An arginine flanked by exposed hydrophobic side chains, partway along a helix rich in basic residues, marked the binding site on the target, an LTXXQ motif family protein from Dokdonia.

Target sequence: MKHILTMVILCMTITVSAQRGRDGGRMQLSAEQQATLQTKKMTLALDLNDQQANKVYTIQLEQAKKRKAFIAERKKQDRPELTKEQRFELEEKKLDNMIAVQKEMKAILTADQFEKWRKIKLKRQQKGKRKHHRRR

Starting minibinder, 91 residues: GEEQFNRLSRMVFNGAPIDDIVDLIIEIARTEPPQKVFNELLDILGPMPIDHLQDLVDALQDRYEEDPSNENIYTAYRLVKLVRYLMEIFQ

The predicted pose of the binder on its target:
Amino acid sequence: MKHILTMVILCMTITVSAQRGRDGGRMQLSAEQQATLQTKKMTLALDLNDQQANKVYTIQLEQAKKRKAFIAERKKQDRPELTKEQRFELEEKKLDNMIAVQKEMKAILTADQFEKWRKIKLKRQQKGKRKHHRRR
Amino acid sequence: GEEQFNRLSRMVFNGAPIDDIVDLIIEIARTEPPQKVFNELLDILGPMPIDHLQDLVDALQDRYEEDPSNENIYTAYRLVKLVRYLMEIFQ
Repeated sequence: MKHILTMVILCMTITVSAQRGRDGGRMQLSAEQQATLQTKKMTLALDLNDQQANKVYTIQLEQAKKRKAFIAERKKQDRPELTKEQRFELEEKKLDNMIAVQKEMKAILTADQFEKWRKIKLKRQQKGKRKHHRRR
Repeated sequence: GEEQFNRLSRMVFNGAPIDDIVDLIIEIARTEPPQKVFNELLDILGPMPIDHLQDLVDALQDRYEEDPSNENIYTAYRLVKLVRYLMEIFQ
């Protein structure tokens, strides 16, 4: 009897886990998986050696964790809209994060790699702004 | 519902065409409260590369300009644009 109940409980636990895995059809990468993929993309783009890639991974992992924490905290708000004060705070946070990451990248990358990295970052910012000028 | 959000997540993860993702987001905006839609889009779209998220914003803006009276398109556009703005912090 105890073994039958134990097996039923185990099966229910496995089924619930399988459903959560399938209900995790919100197929979201873990912070570690995000960092792994981003580091491999940077390795390809910048020709990182193994030591550089390991250090870049640490930065990417920290960024992925900050992103996930920000999302969790932002979901506690009752409204999607941002106040003027919230906009300023978010812009400051964005710039502070960019400055911190740039400092870390400069310490890891060669001068040539760092300049390529900066160009990639600038193109991402410019892409968001170019749509306005090309619209008819 | 949860089924549409799960489907959206799978489409994004698998790299479905932009227009298919846009169609589903508009439908979700039609049937769900905006705060719930925003929270789910933040989870589902937030991890996307910022360039791809911008492509979604641009596609939604095009849809809105072609049918400005459609409140659901406008809601979808506004919420995705907000997700894209927030995610710029970490990109």

All structures and effects on binding were computed rather than measured, and may be mistaken.

That arginine was target R74, and its neighbours were F70 and I71. Binder helices 3 and 5 met this patch, helix 1 lay against the target loop around R26, and helix 4 faced the target's basic C-terminal stretch. Each variant was made from and compared with the reference, the best design up to that point, initially the starting minibinder. Mutations always refer to the binder.

E40R, D43E, L86E and E88D together left predicted affinity about the same. Binder E86 kept the leucine's contacts and added a salt bridge to target R74, while E43 and D88 preserved the bridges to target K75 and K94. However, binder positions 2, 6 and 40 lost their polar links to target R26, so gains and losses may have cancelled. None of the mutations was retained.

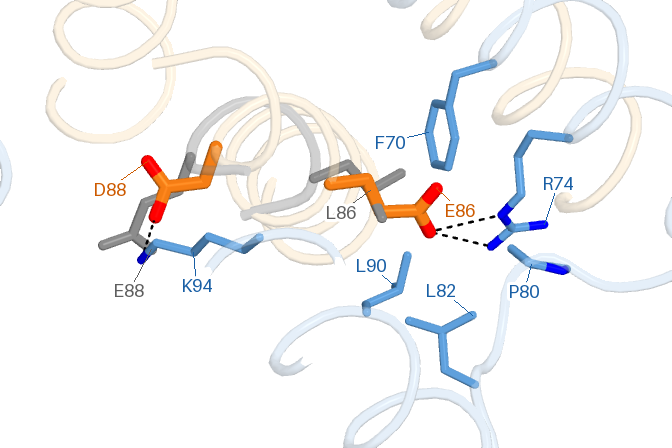
L86E and E88D near target F70, R74 and K94, with old side chains in gray, new ones in orange and target residues in blue. These views use one predicted model apiece and draw its polar contacts as dashes; the discussion ignores those that don't recur across predictions.

With E2Q and R84K, predicted affinity was lower. The neutral glutamine gave up the salt bridge to target R26, although binder D43 formed one instead. Binder position 84 made little contact before or after, but Q91 lost its backbone hydrogen bond to target K121. Neither mutation could be singled out, and the reference stood.

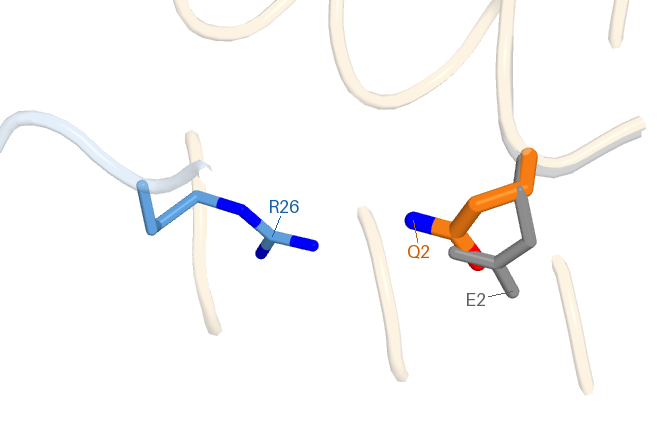
E2Q beside target R26, with the old binder superimposed on the new pose.

The variant carrying E2I, N6Q, G46Q and E88Q roughly matched the reference in predicted affinity and was not adopted. It lost salt bridges to target R26 and K94, while binder Q46 settled against target I71 and binder Y85 against target L90. The added packing may have offset the missing charge pairs.

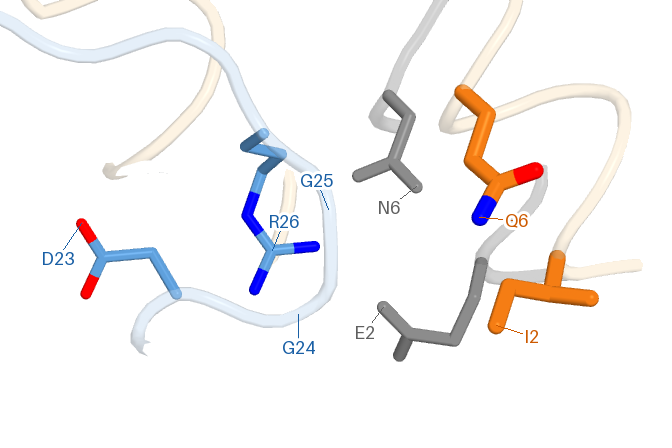
N6Q and E2I alongside target G24, G25 and R26.

Pairing E2Q with Q35S made no appreciable difference to predicted affinity, and the reference was kept. The short serine lost the hydrogen bonds to the backbone of target Q77 and R79. Binder N39 and D43 gained polar contacts, possibly in compensation. The bridge from binder position 2 to target R26 disappeared again, suggesting that its loss alone did not explain the earlier decline with E2Q.

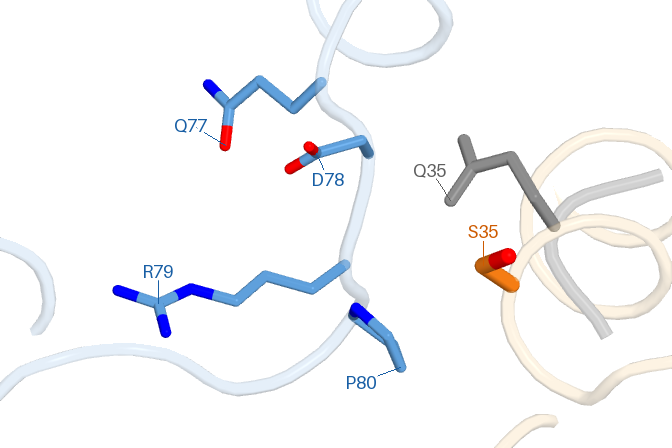
Q35S next to target Q77, D78, R79 and P80.

F13Y, F38H, P49E and Y85F gave higher predicted affinity, and this variant became the reference. Where the loop proline had made no lasting contact, binder E49 formed salt bridges with target K41 and R124 and a hydrogen bond with target Q38. Binder H38 hydrogen-bonded to target R74, and binder F85 traded a hydrogen bond to target E91 for packing against target R87 and L90. Binder Y13 stayed on target M27 but left L29. An acid between basic side chains was a plausible source of the gain, although this variant did not isolate it.

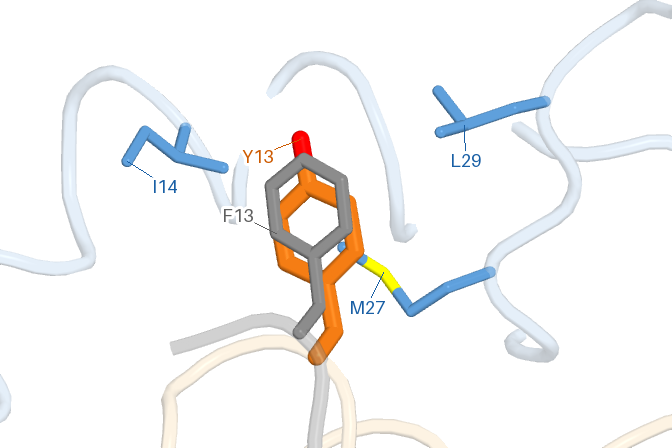
F13Y with target M27 and L29.

Predicted affinity fell with S9Y and F90E, which were discarded. The ring of binder F90 had rested against target K66, R67 and F70, whereas glutamate reached only R67. Binder Y9 lost the serine's hydrogen bond to the backbone of target M27, and the binder shifted on the target. Despite its positive charges, the surface around target F70 may suit a broad nonpolar ring at binder position 90.

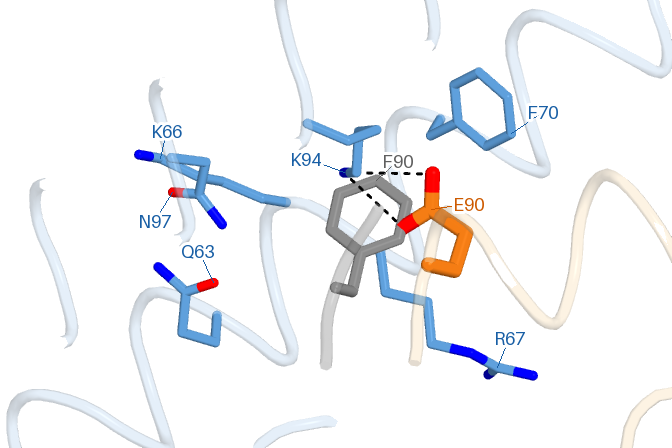
F90E among target K66, R67 and F70.

R10E, E40Q, L86K and E88I lowered predicted affinity sharply and were not kept. The complex could not be modelled reliably, so the new contacts were unknown. In the reference, binder E40 and E88 had paired with target R26 and K94, and binder L86 had lain against target F70 and R74. Removing those acids while placing a lysine beside the arginine probably worsened the charge match.

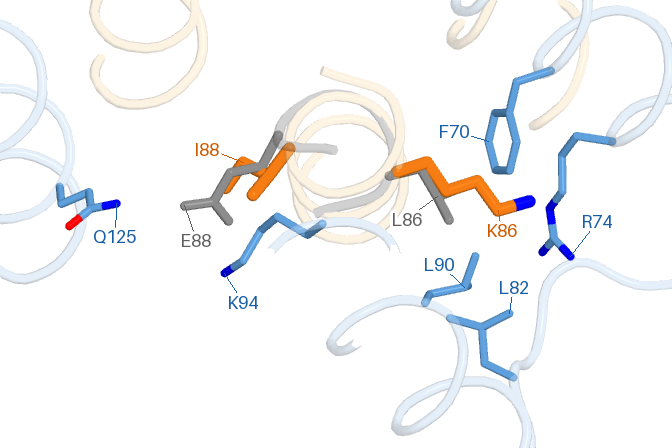
L86K and E88I overlaid on the earlier design's pose, near target F70, R74 and K94.

For F5Y with E49Q, predicted affinity was lower, and the reference was unchanged. Either ring at binder position 5 lay against target R26. Binder Q49, similar in size to glutamate but uncharged, only grazed target Q38, K41 and R124. This suggested that the charge at position 49 mattered more than its shape.

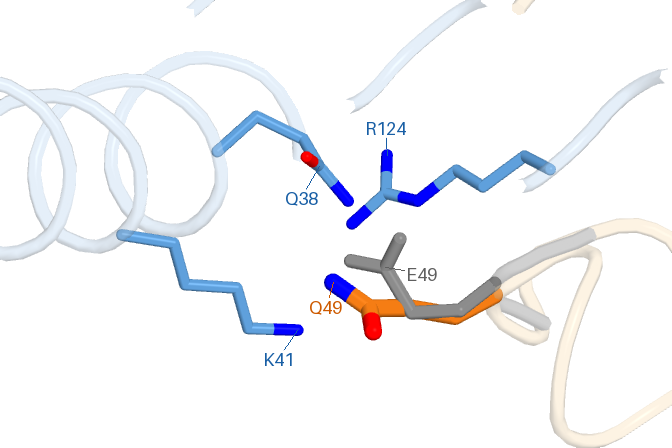
E49Q facing target Q38, K41 and R124.

Combining E2N, Y13W, E40R and E88R reduced predicted affinity, so all four were dropped. Binder positions 2 and 40 lost their salt bridges to target R26, and the bulkier W13 no longer held against target M27. Binder R88 found a hydrogen bond to target Q125 but put a positive charge beside target K94, probably turning an attraction into a repulsion.

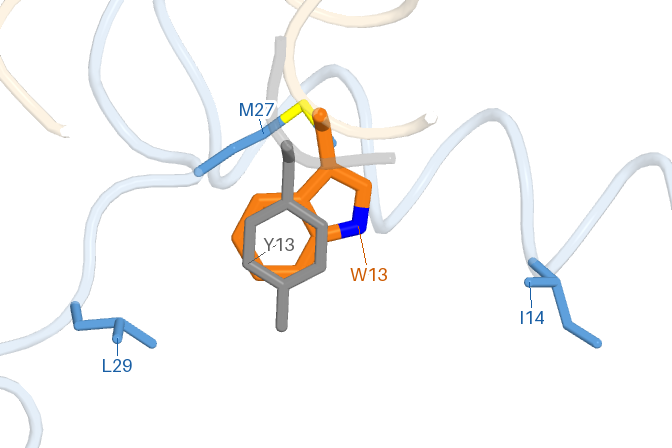
Y13W near target M27 and L29.

E40D and D51E yielded lower predicted affinity and were set aside. The acids kept their respective salt bridges to target R26 and R124. However, binder position 51 lost contact with target K127, and target R26 lost its hydrogen bond to binder N6 and sat near the like charge of binder K36. Side-chain length apparently mattered even with charge conserved.

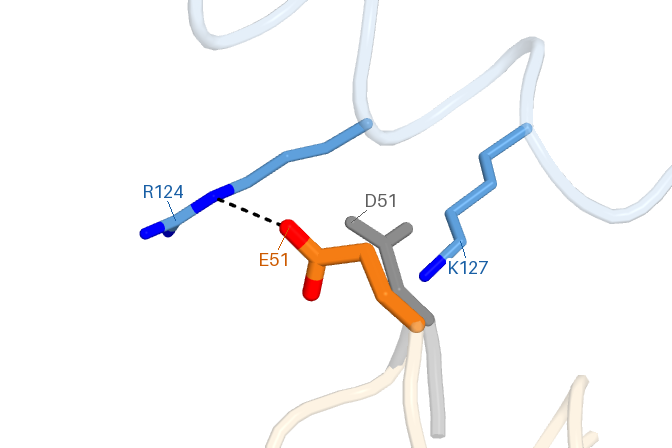
D51E with target R124 and K127.

When E40Q and I89Q were introduced, predicted affinity dropped, and neither was carried forward. The salt bridge from binder position 40 to target R26 became a hydrogen bond. Binder Q89 kept its backbone hydrogen bond to target N97 but lost the isoleucine's packing against target F70, L90 and K93. A polar amide was probably a poor match for that patch, although the lost charge could also have contributed.

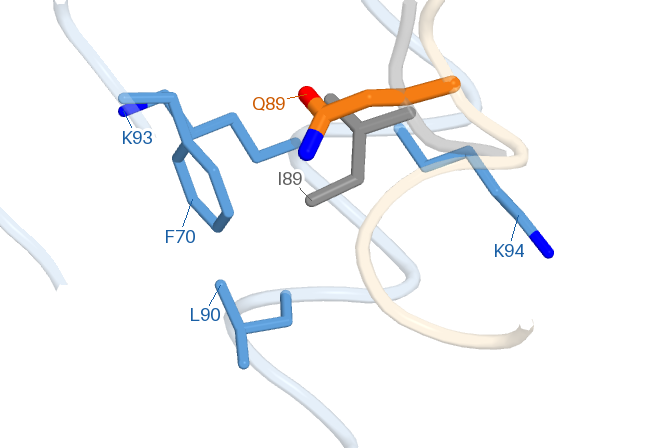
I89Q beside target F70, L90, K93 and K94.

P47N and I89V raised predicted affinity, and both entered the reference. Binder N47 hydrogen-bonded to target Q34, which the proline had only brushed. Valine lost contact with target K94 but, unlike glutamine, preserved the packing against F70, L90 and K93. The adjacent binder F90 also gained contact with target K93 and N97. The benefit could have come from the new loop bond, the adjusted packing or both.

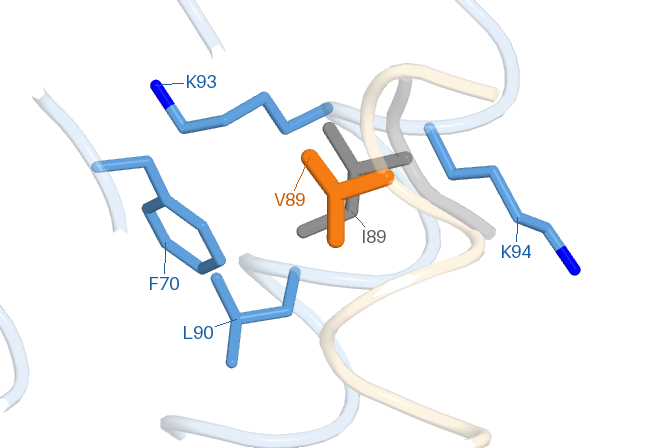
I89V beside target F70, L90, K93 and K94.

With G46S and L86E, predicted affinity was higher, and the pair was carried forward. Binder S46 made only glancing contact with target R67 and I71. Binder E86 still lay against target F70 and R74 and added a salt bridge to the arginine, which lost its hydrogen bond to binder H38. Glutamate plausibly fitted because its methylene groups could pack while its carboxylate paired with the charge. L86E had earlier brought no net gain, perhaps because that variant also lost links to target R26, but it was never tested alone.

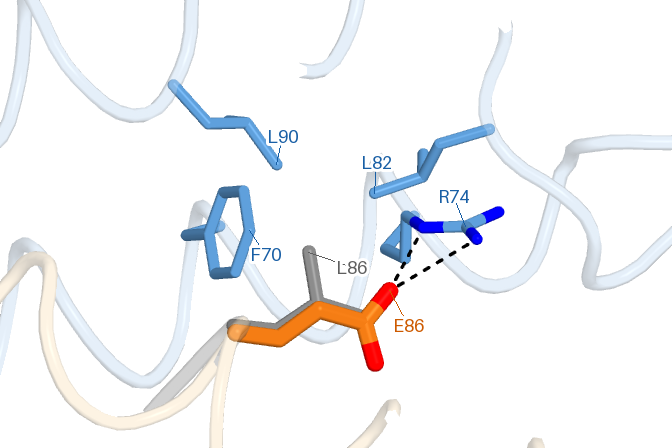
L86E among target F70, R74, L82 and L90.

Y13I, N39A, R84Y and E86R produced much lower predicted affinity and were rejected. Binder R86 retained its packing and hydrogen-bonded to the backbone of target P80, but replaced the salt bridge to target R74 with a pairing of like charges. Binder A39 largely lost hold of target K75, whereas binder I13 still met target M27 and binder Y84 had no stable partner. The charge reversal was the likeliest cause, though not necessarily the only one.

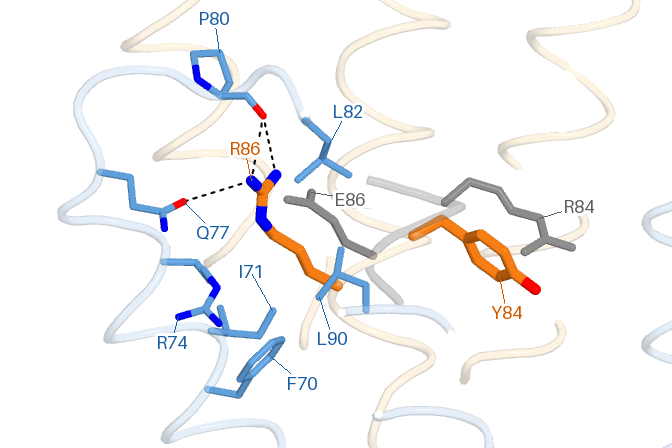
E86R and R84Y, shown with target F70, R74, P80 and L82.

Predicted affinity declined with D43A and E49K, leaving the reference in place. Alanine removed the salt bridge to target K75, and lysine made none of the glutamate's contacts with target Q38, K41 and R124. As with E49Q, the result was consistent with a preference for negative charge at binder position 49.

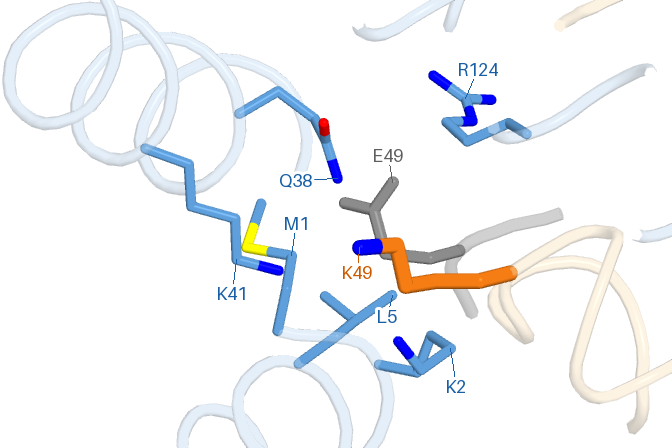
E49K near target Q38, K41 and R124.

H38Q with E88R caused a large drop in predicted affinity, and neither was kept. The new glutamine stayed against target P80 but lost the histidine's contact with target R74. Binder R88 again sat close to target K94 where a salt bridge had been, and its hydrogen bond to target Q125 apparently did not compensate. Because a variant containing E88Q had been tolerated, repulsion may have cost more than simple loss of the bridge.

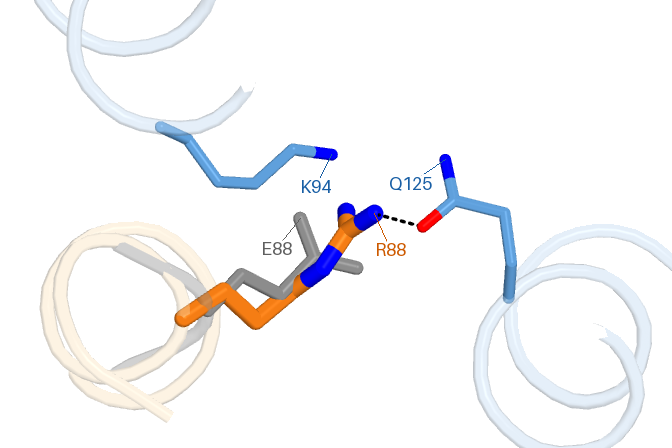
E88R with target K94 and Q125.

For H38M, E49W, L82Y and F85G, predicted affinity was far below that of the reference. Binder W49 lay against target Q38 and K41 but could form no salt bridges. Glycine at binder position 85 abolished the packing against target L82, R87 and L90, and may also have destabilized helix 5. Binder M38 lost contact with target R74, and a new hydrogen bond to that arginine from binder Y82 appeared insufficient to offset these losses.

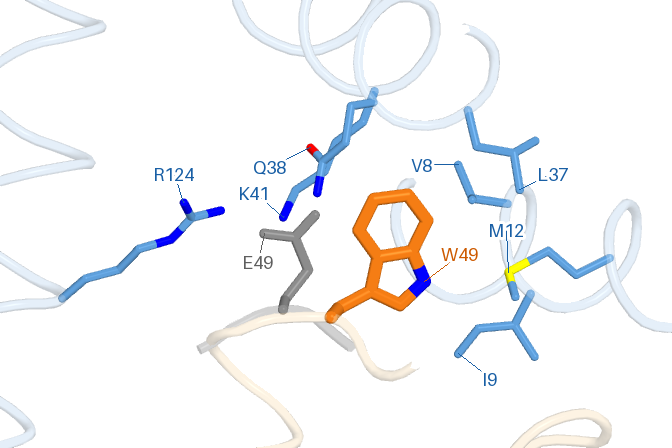
E49W beside target Q38, K41 and R124.

The best design overall was therefore the reference carrying F13Y, F38H, G46S, P47N, P49E, Y85F, L86E and I89V. Its predicted affinity was much higher than that of the starting minibinder, and its interface was modelled with confidence.

Final sequence: GEEQFNRLSRMVYNGAPIDDIVDLIIEIARTEPPQKVHNELLDILSNMEIDHLQDLVDALQDRYEEDPSNENIYTAYRLVKLVRFEMEVFQ

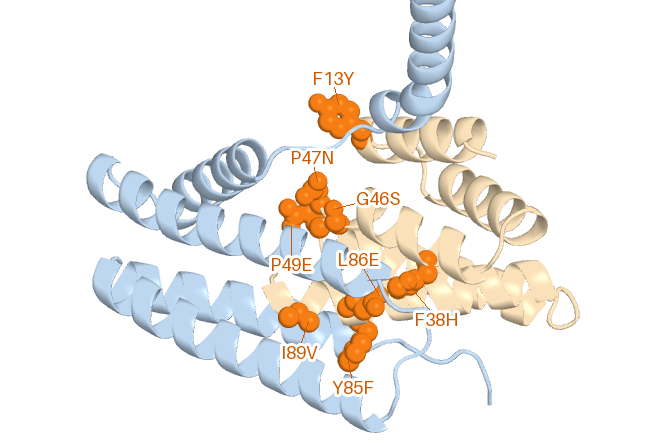
The whole final complex, with the target in pale blue, the binder in pale orange and side chains that differ from the start as orange spheres.

The predictions favored a binder that set acids against this target's basic residues while covering the nonpolar surface between them. The best-supported acids were glutamate at binder position 49, between target K41 and R124, and at position 86, across target F70 and R74. Binder E40, D43 and E88 added bridges to target R26, K75 and K94. On helix 5, the favored side chains were an aromatic ring at position 85 for target L82 and L90, a small branched hydrophobe at 89 for target L90 and K93, and phenylalanine at 90 for target K66, R67 and F70. Histidine at binder position 38, against target R74 and P80, and asparagine at 47, bonded to target Q34, also accompanied gains.

Predicted affinity was lower in variants that placed a positive charge at binder position 49, 86 or 88, neutralized position 49, made 89 or 90 polar, or removed the ring at 85. Positions 2 and 35 appeared more tolerant. Because every variant combined mutations, these preferences for individual positions remained inferences.